The target is a dynein light chain from the blood fluke family Schistosomatidae: MTSSDNKLVAVVKYVDMPEEMQNDAVELCYQGMEKFGEECKIATYLKKEFDNRYGKHWHCVVGKSFGSYISHEENKFIFFHLNDYYVILYKAG

The starting binder is a nanobody (VHH): QVQLVESGGGLVQPGGSLRLSCAASGRTESIKAMNWVRQPPGKGLEWVSGISLDTGLVVYADSVEGRFTIIRDNDKKMVYLQMTSLKTEDTAVYYCAKDRYISGLGSGYFDSEGQGTQVTVSS

The site combines a target strand, L8 to K13, with a helix face carrying E19, Q22, N23, V26, E27 and Y30. Target K7 lies just before the strand, with H81 and L82 nearby. At the start, binder V58, Y60 and D62 pair with the strand through backbone hydrogen bonds, while the CDR3 loop meets the helix.

Residues are numbered sequentially along each chain, not by an antibody scheme, and each mutant is compared with the parent sequence, the best design so far. All structures and effects on binding are computed estimates, untested by experiment.

## Mutant 1: S52N and V58E

S52N with V58E ranks better, and both mutations enter the parent sequence. At the end of CDR2, E58 keeps the backbone bonds to target L8 and A10 but trades packing against target V9 for a salt bridge with target K7. Binder Y60 loses its contact with target V11. Position 52 has no steady partner before or after, so the charge pair is a plausible source of the gain, though neither mutation is tested alone.

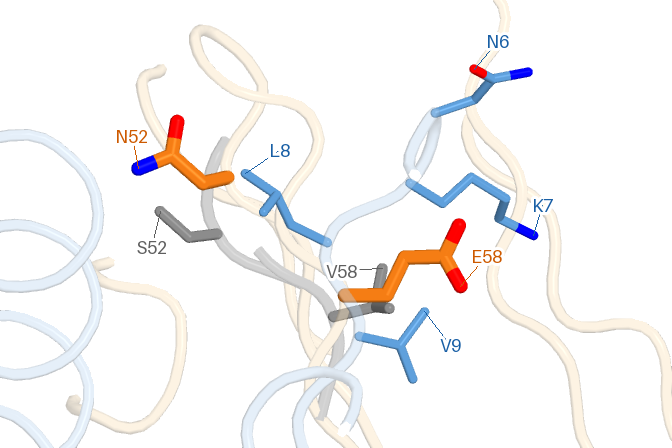
V58E and S52N with target K7, L8 and V9, showing old side chains in gray, new ones in orange and target residues in blue. In every panel, a dashed line is a polar contact in that particular model; the discussion ignores those that don't recur across predictions.

## Mutant 2: L57Y and E58D

Combining L57Y and E58D is predicted to be severely damaging. In the parent sequence, L57 rests against target L8 and E58 reaches target K7, but the mutant cannot be placed reliably on the target. A bulkier ring or a shorter acid might disturb the strand pairing.

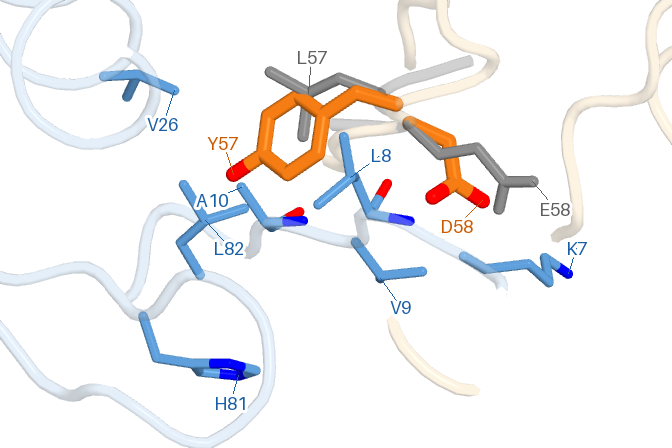
L57Y and E58D, overlaid on the parent's pose, with target K7 to A10, V26, H81 and L82.

## Mutant 3: E29F and S103V

E29F plus S103V ranks far worse. E29, in CDR1, has no lasting target contact to lose, and S103, in CDR3, only grazes target N23. With both made hydrophobic, no convincing binding arrangement emerges, and the sparse original contacts do not explain why.

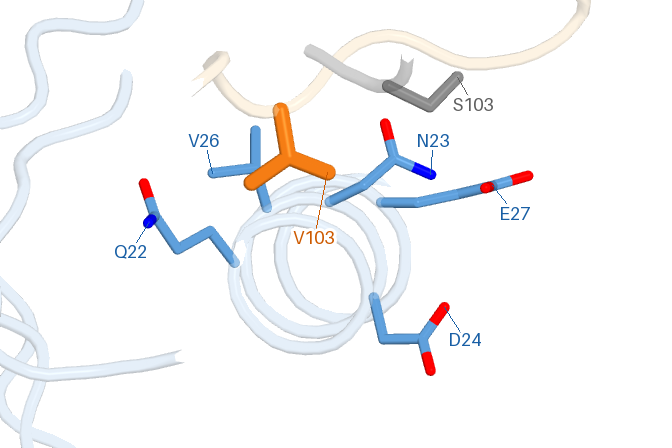
S103V, overlaid on the parent's pose, with target Q22, N23, V26 and E27.

## Mutant 4: R100D and Y101W

The mutations R100D and Y101W are predicted to be tolerated, with no real gain, so the parent sequence stays. In CDR3, neither arginine nor aspartate at 100 steadily engages the target, and W101 brushes target N23 just as tyrosine does. Such loose contact may be why a charge reversal and a larger ring matter little here.

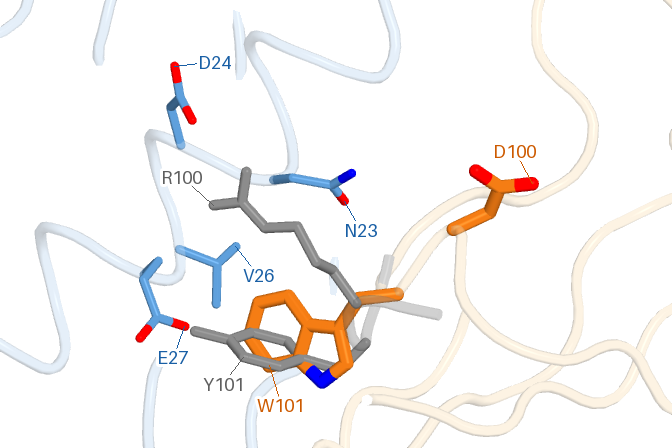
Y101W and R100D with target N23, D24, V26 and E27.

## Mutant 5: G56E and I102P

G56E with I102P ranks about the same and is not kept. In CDR2, E56 replaces a faint contact with target L8 by a salt bridge to target K7. In CDR3, the backbone hydrogen bond from I102 to target N23 disappears, and proline only skims target E27. The gain and loss may cancel.

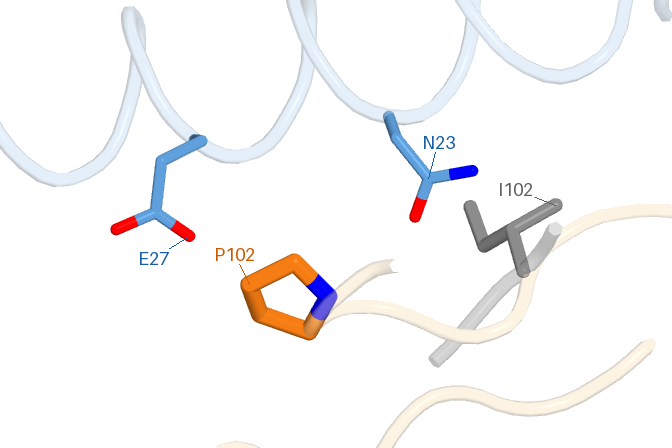
I102P with target N23 and E27, the parent overlaid on the mutant's pose.

## Mutant 6: Y101I and S103T

Y101I and S103T together make a much poorer predicted binder. Both original residues touch target N23 only lightly, yet the mutant has no dependable docked position. Two new beta-branched side chains could restrict the shape of CDR3, but the contacts offer no direct explanation.

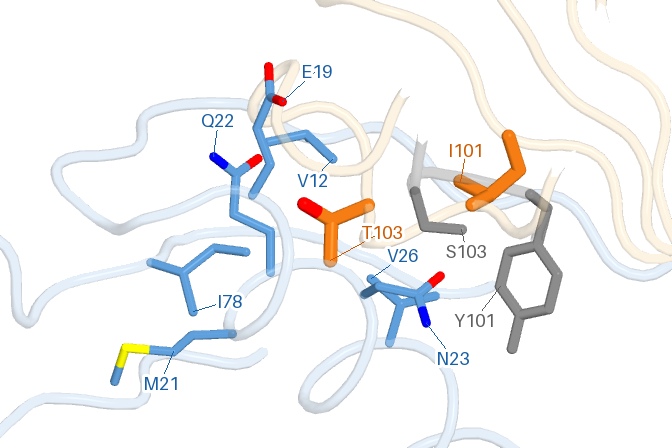
Y101I and S103T, overlaid on the parent's pose, with target E19, Q22, N23 and V26.

## Mutant 7: E58Y and I102W

Pairing E58Y with I102W is expected to hurt. Y58 preserves the backbone pairing and lies against target K7 and V9, without the salt bridge. W102 gives up the backbone bond to target N23 for a glancing contact with target E27. The added aromatic surface apparently does not repay these losses.

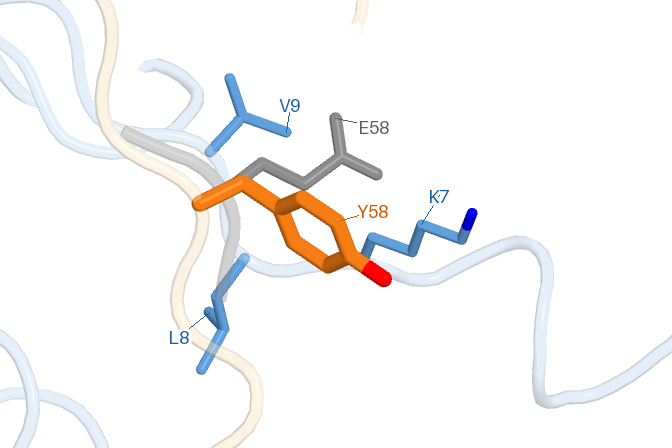
E58Y with target K7, L8 and V9.

## Mutant 8: T55I and Y101H

T55I with Y101H is predicted to be advantageous, and both join the parent sequence. In CDR2, T55 packs against target Y30 alone, whereas the more hydrophobic isoleucine reaches target L8 too. H101 settles against target E19 and N23, where tyrosine only grazed N23. Closer packing in either loop could account for the gain.

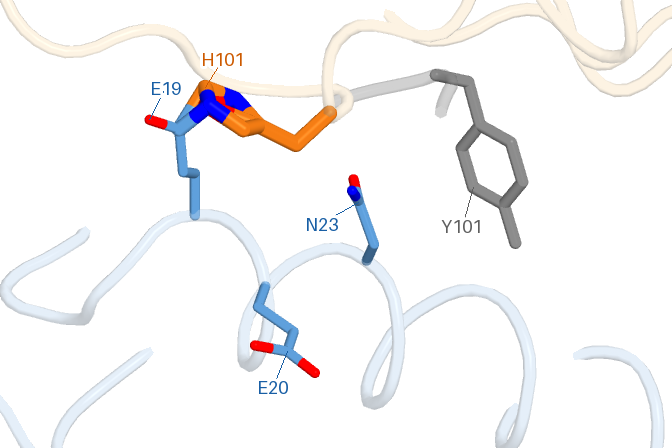
Y101H with target E19, E20 and N23, the parent overlaid on the mutant's pose.

## Mutant 9: V59Y and R100K

The mutant carrying V59Y and R100K ranks worse. Within the paired strand, Y59 keeps valine's contact with target A10 and extends to target V26, but binder I55 loses target L8. R100 forms a salt bridge with target E19 in the current parent sequence, and lysine, despite its matching charge, finds no steady partner. Either loss could contribute.

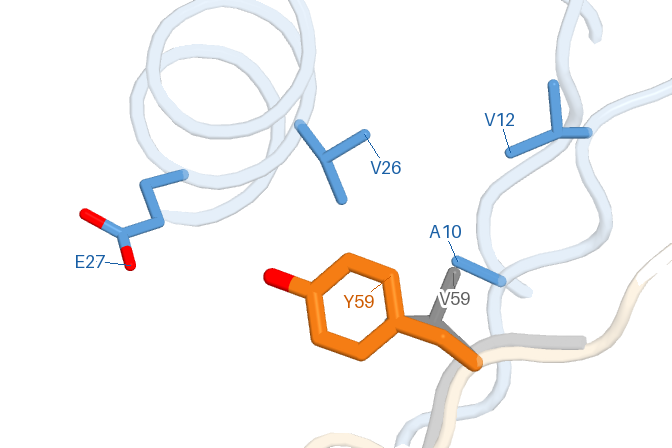
V59Y with target A10, V12, V26 and E27.

## Mutant 10: V59T and S103R

V59T plus S103R gives a poorer predicted binder. Threonine still meets target A10, but brings a hydroxyl to a nonpolar contact. R103 loses serine's current hydrogen bond to target Q22 and hardly reaches target E19 and N23. Binder W47 and I55 also part from target V12 and L8, respectively, suggesting a wider loosening.

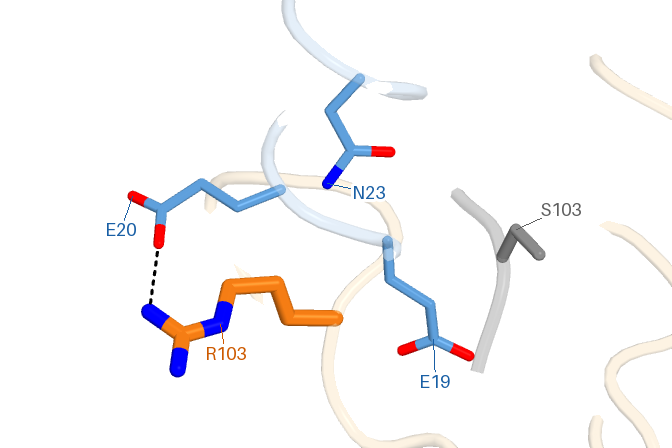
S103R with target E19, E20 and N23, the parent overlaid on the mutant's pose.

## Mutant 11: I55L and S103K

Together, I55L and S103K are predicted to be damaging. K103 exchanges the bond to target Q22 for packing and a salt bridge with target E19, and binder L105 and S107 pick up contacts. However, L55 holds target Y30 without L8, binder W47 loses target V12, and binder L57 loses target V9. Packing along the strand may be worth more than these CDR3 gains.

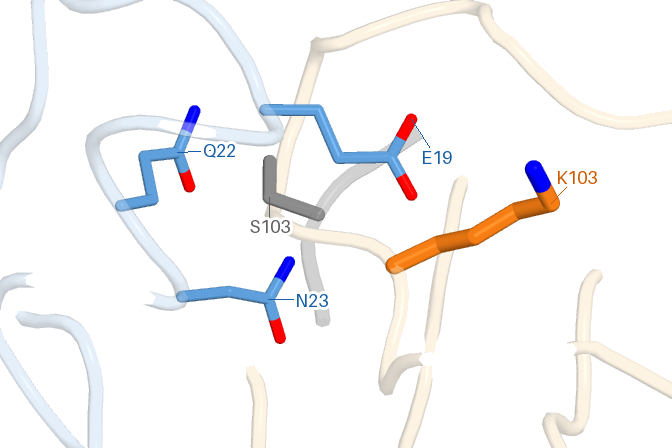
S103K with target E19, Q22 and N23.

## Mutant 12: N52T and E58Q

N52T with E58Q ranks worse. T52 loses asparagine's slight contact with target E27. The neutral Q58 retains the backbone bonds and leans on target V9, which binder L57 no longer touches, but cannot form a salt bridge with target K7. The cost could come from either CDR2 position.

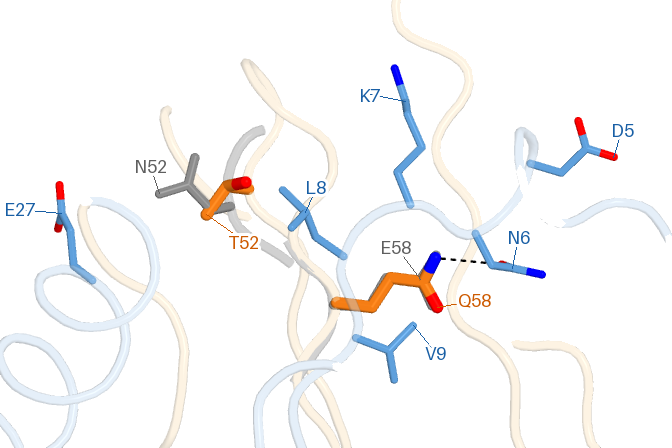
E58Q and N52T with target K7, L8, V9 and E27.

## Mutant 13: G56Y and V59W

Introducing G56Y and V59W is expected to hurt badly. Y56 gains a backbone bond to target L8, and W59 spreads from target A10 to V12, Q22 and V26. Meanwhile, binder W47, I55 and L57 lose their packing with target V12, L8 and V9, respectively. The large rings seem to win their contacts by displacing their neighbors.

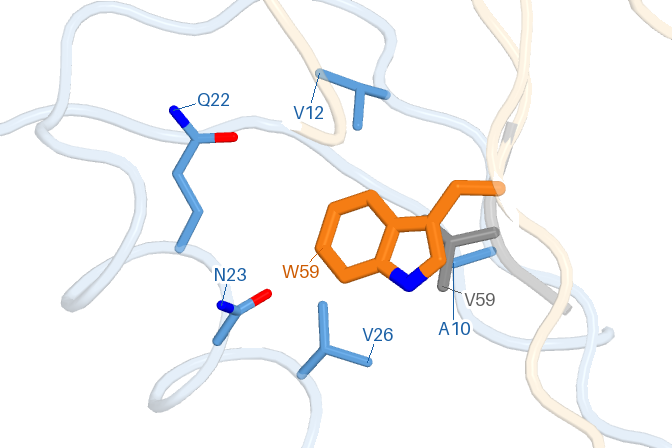
V59W with target A10, V12, Q22 and V26.

## Mutant 14: E58M and H101Y

E58M with H101Y yields a better predicted binder, which becomes the parent sequence. M58 keeps the backbone bonds to target L8 and A10 and drops the salt bridge to target K7, so that charge pair appears dispensable. The restored Y101 leaves histidine's contacts with target E19 and N23 to hydrogen-bond with target E27, and the binder's G104 backbone gains a bond to target E19. A better-seated CDR3 may explain the gain, though the two mutations cannot be credited separately.

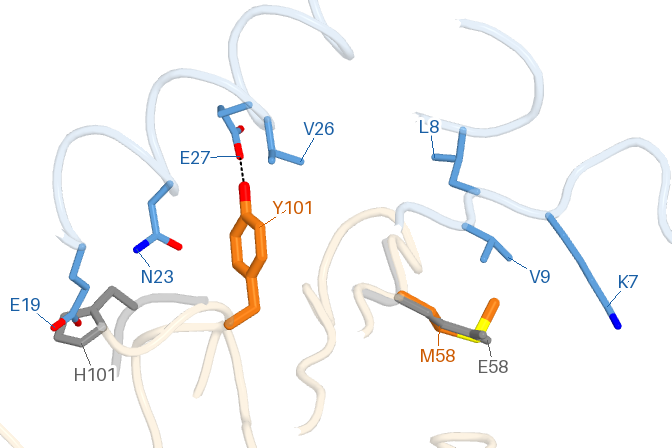
E58M and H101Y with target K7, L8, V9, E19, N23 and E27.

## Mutant 15: L57F and I102L

With L57F and I102L, the design ranks far worse. F57 reaches beyond target L8 to V26 and E27. In CDR3, I102 packs against target Q22 and N23 and makes a backbone bond to N23, whereas leucine merely brushes target E19 and N23. Binder R100 also loses target E19, and binder W47 loses target V12. Either the larger ring or the shifted branch point could be unseating the loop.

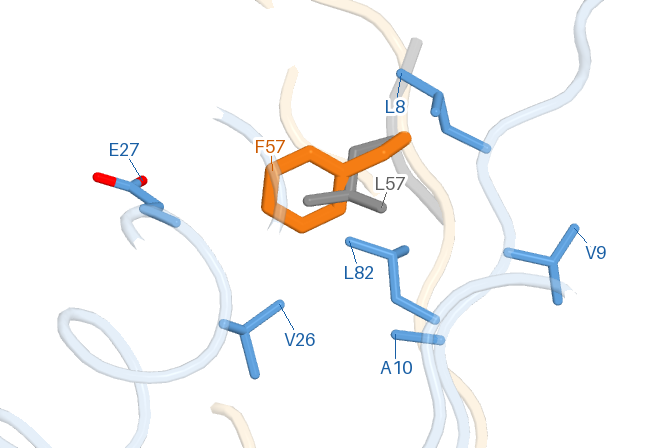
L57F with target L8, V26, E27 and L82.

## Mutant 16: R100H and S103V

R100H and S103V are predicted to be tolerated, ranking level with the parent sequence, and are not adopted. H100 loses the salt bridge to target E19, while V103 goes from serine's light touch on E19 to packing against target Q22, N23 and V26. Binder Y101 swaps its hydrogen bond for packing on the helix, G104 loses its bond, and E65 gains one to target H81. The new contacts appear to offset the old.

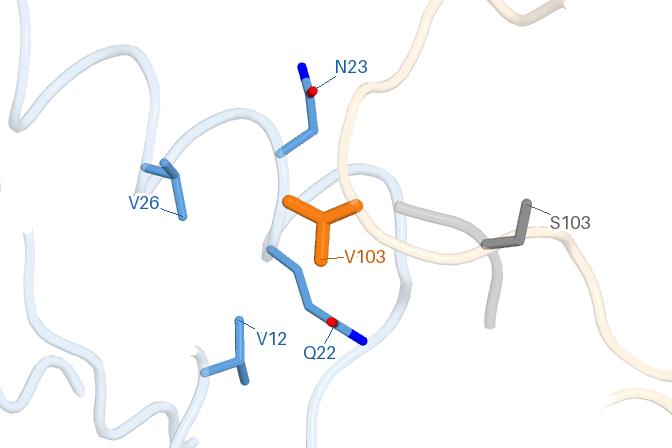
S103V with target V12, Q22, N23 and V26, the parent overlaid on the mutant's pose.

## The overall ranking

Mutant 14 is the best design, and ranks far better than the start with the net mutations S52N, T55I and V58M: QVQLVESGGGLVQPGGSLRLSCAASGRTESIKAMNWVRQPPGKGLEWVSGINLDIGLMVYADSVEGRFTIIRDNDKKMVYLQMTSLKTEDTAVYYCAKDRYISGLGSGYFDSEGQGTQVTVSS

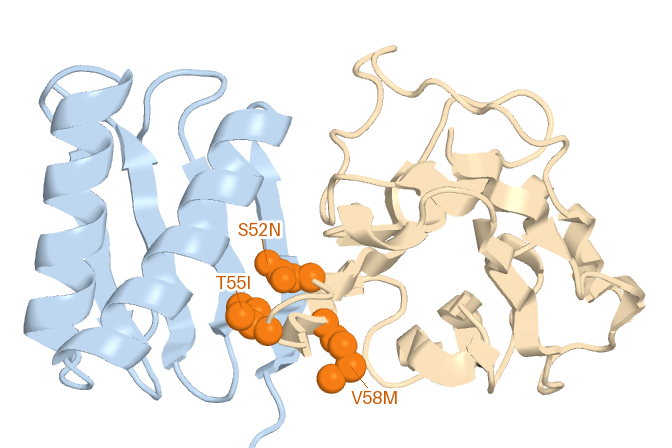
The final complex, with the target in pale blue, the binder in pale orange and side chains that differ from the start as orange spheres.

## What this target wants

The predictions favor a binder whose backbone at 58, 60 and 62 pairs with target L8, A10 and V12, while acidic D62 and E65 meet target K13. Around that pairing they favor moderately sized hydrophobic side chains: I55 against target L8 and Y30, L57 against target L8, and V59 against target A10, with room left for W47 on target V12. Position 58 can carry methionine or glutamate. N52 is retained without a clear contact role.

On the helix, the favored CDR3 puts R100 beside target E19, the tyrosine at 101 beside target E27, and I102 against target Q22 and N23, although some alternative contacts rank equally well.

Because the mutations come in pairs, the cautions are inferences. The predictions argue against aromatic rings at 57 or 59, a polar residue at 59, leucine or tryptophan at 102, and long basic side chains at 103. Above all, they disfavor extra contacts that cost existing packing along the target strand.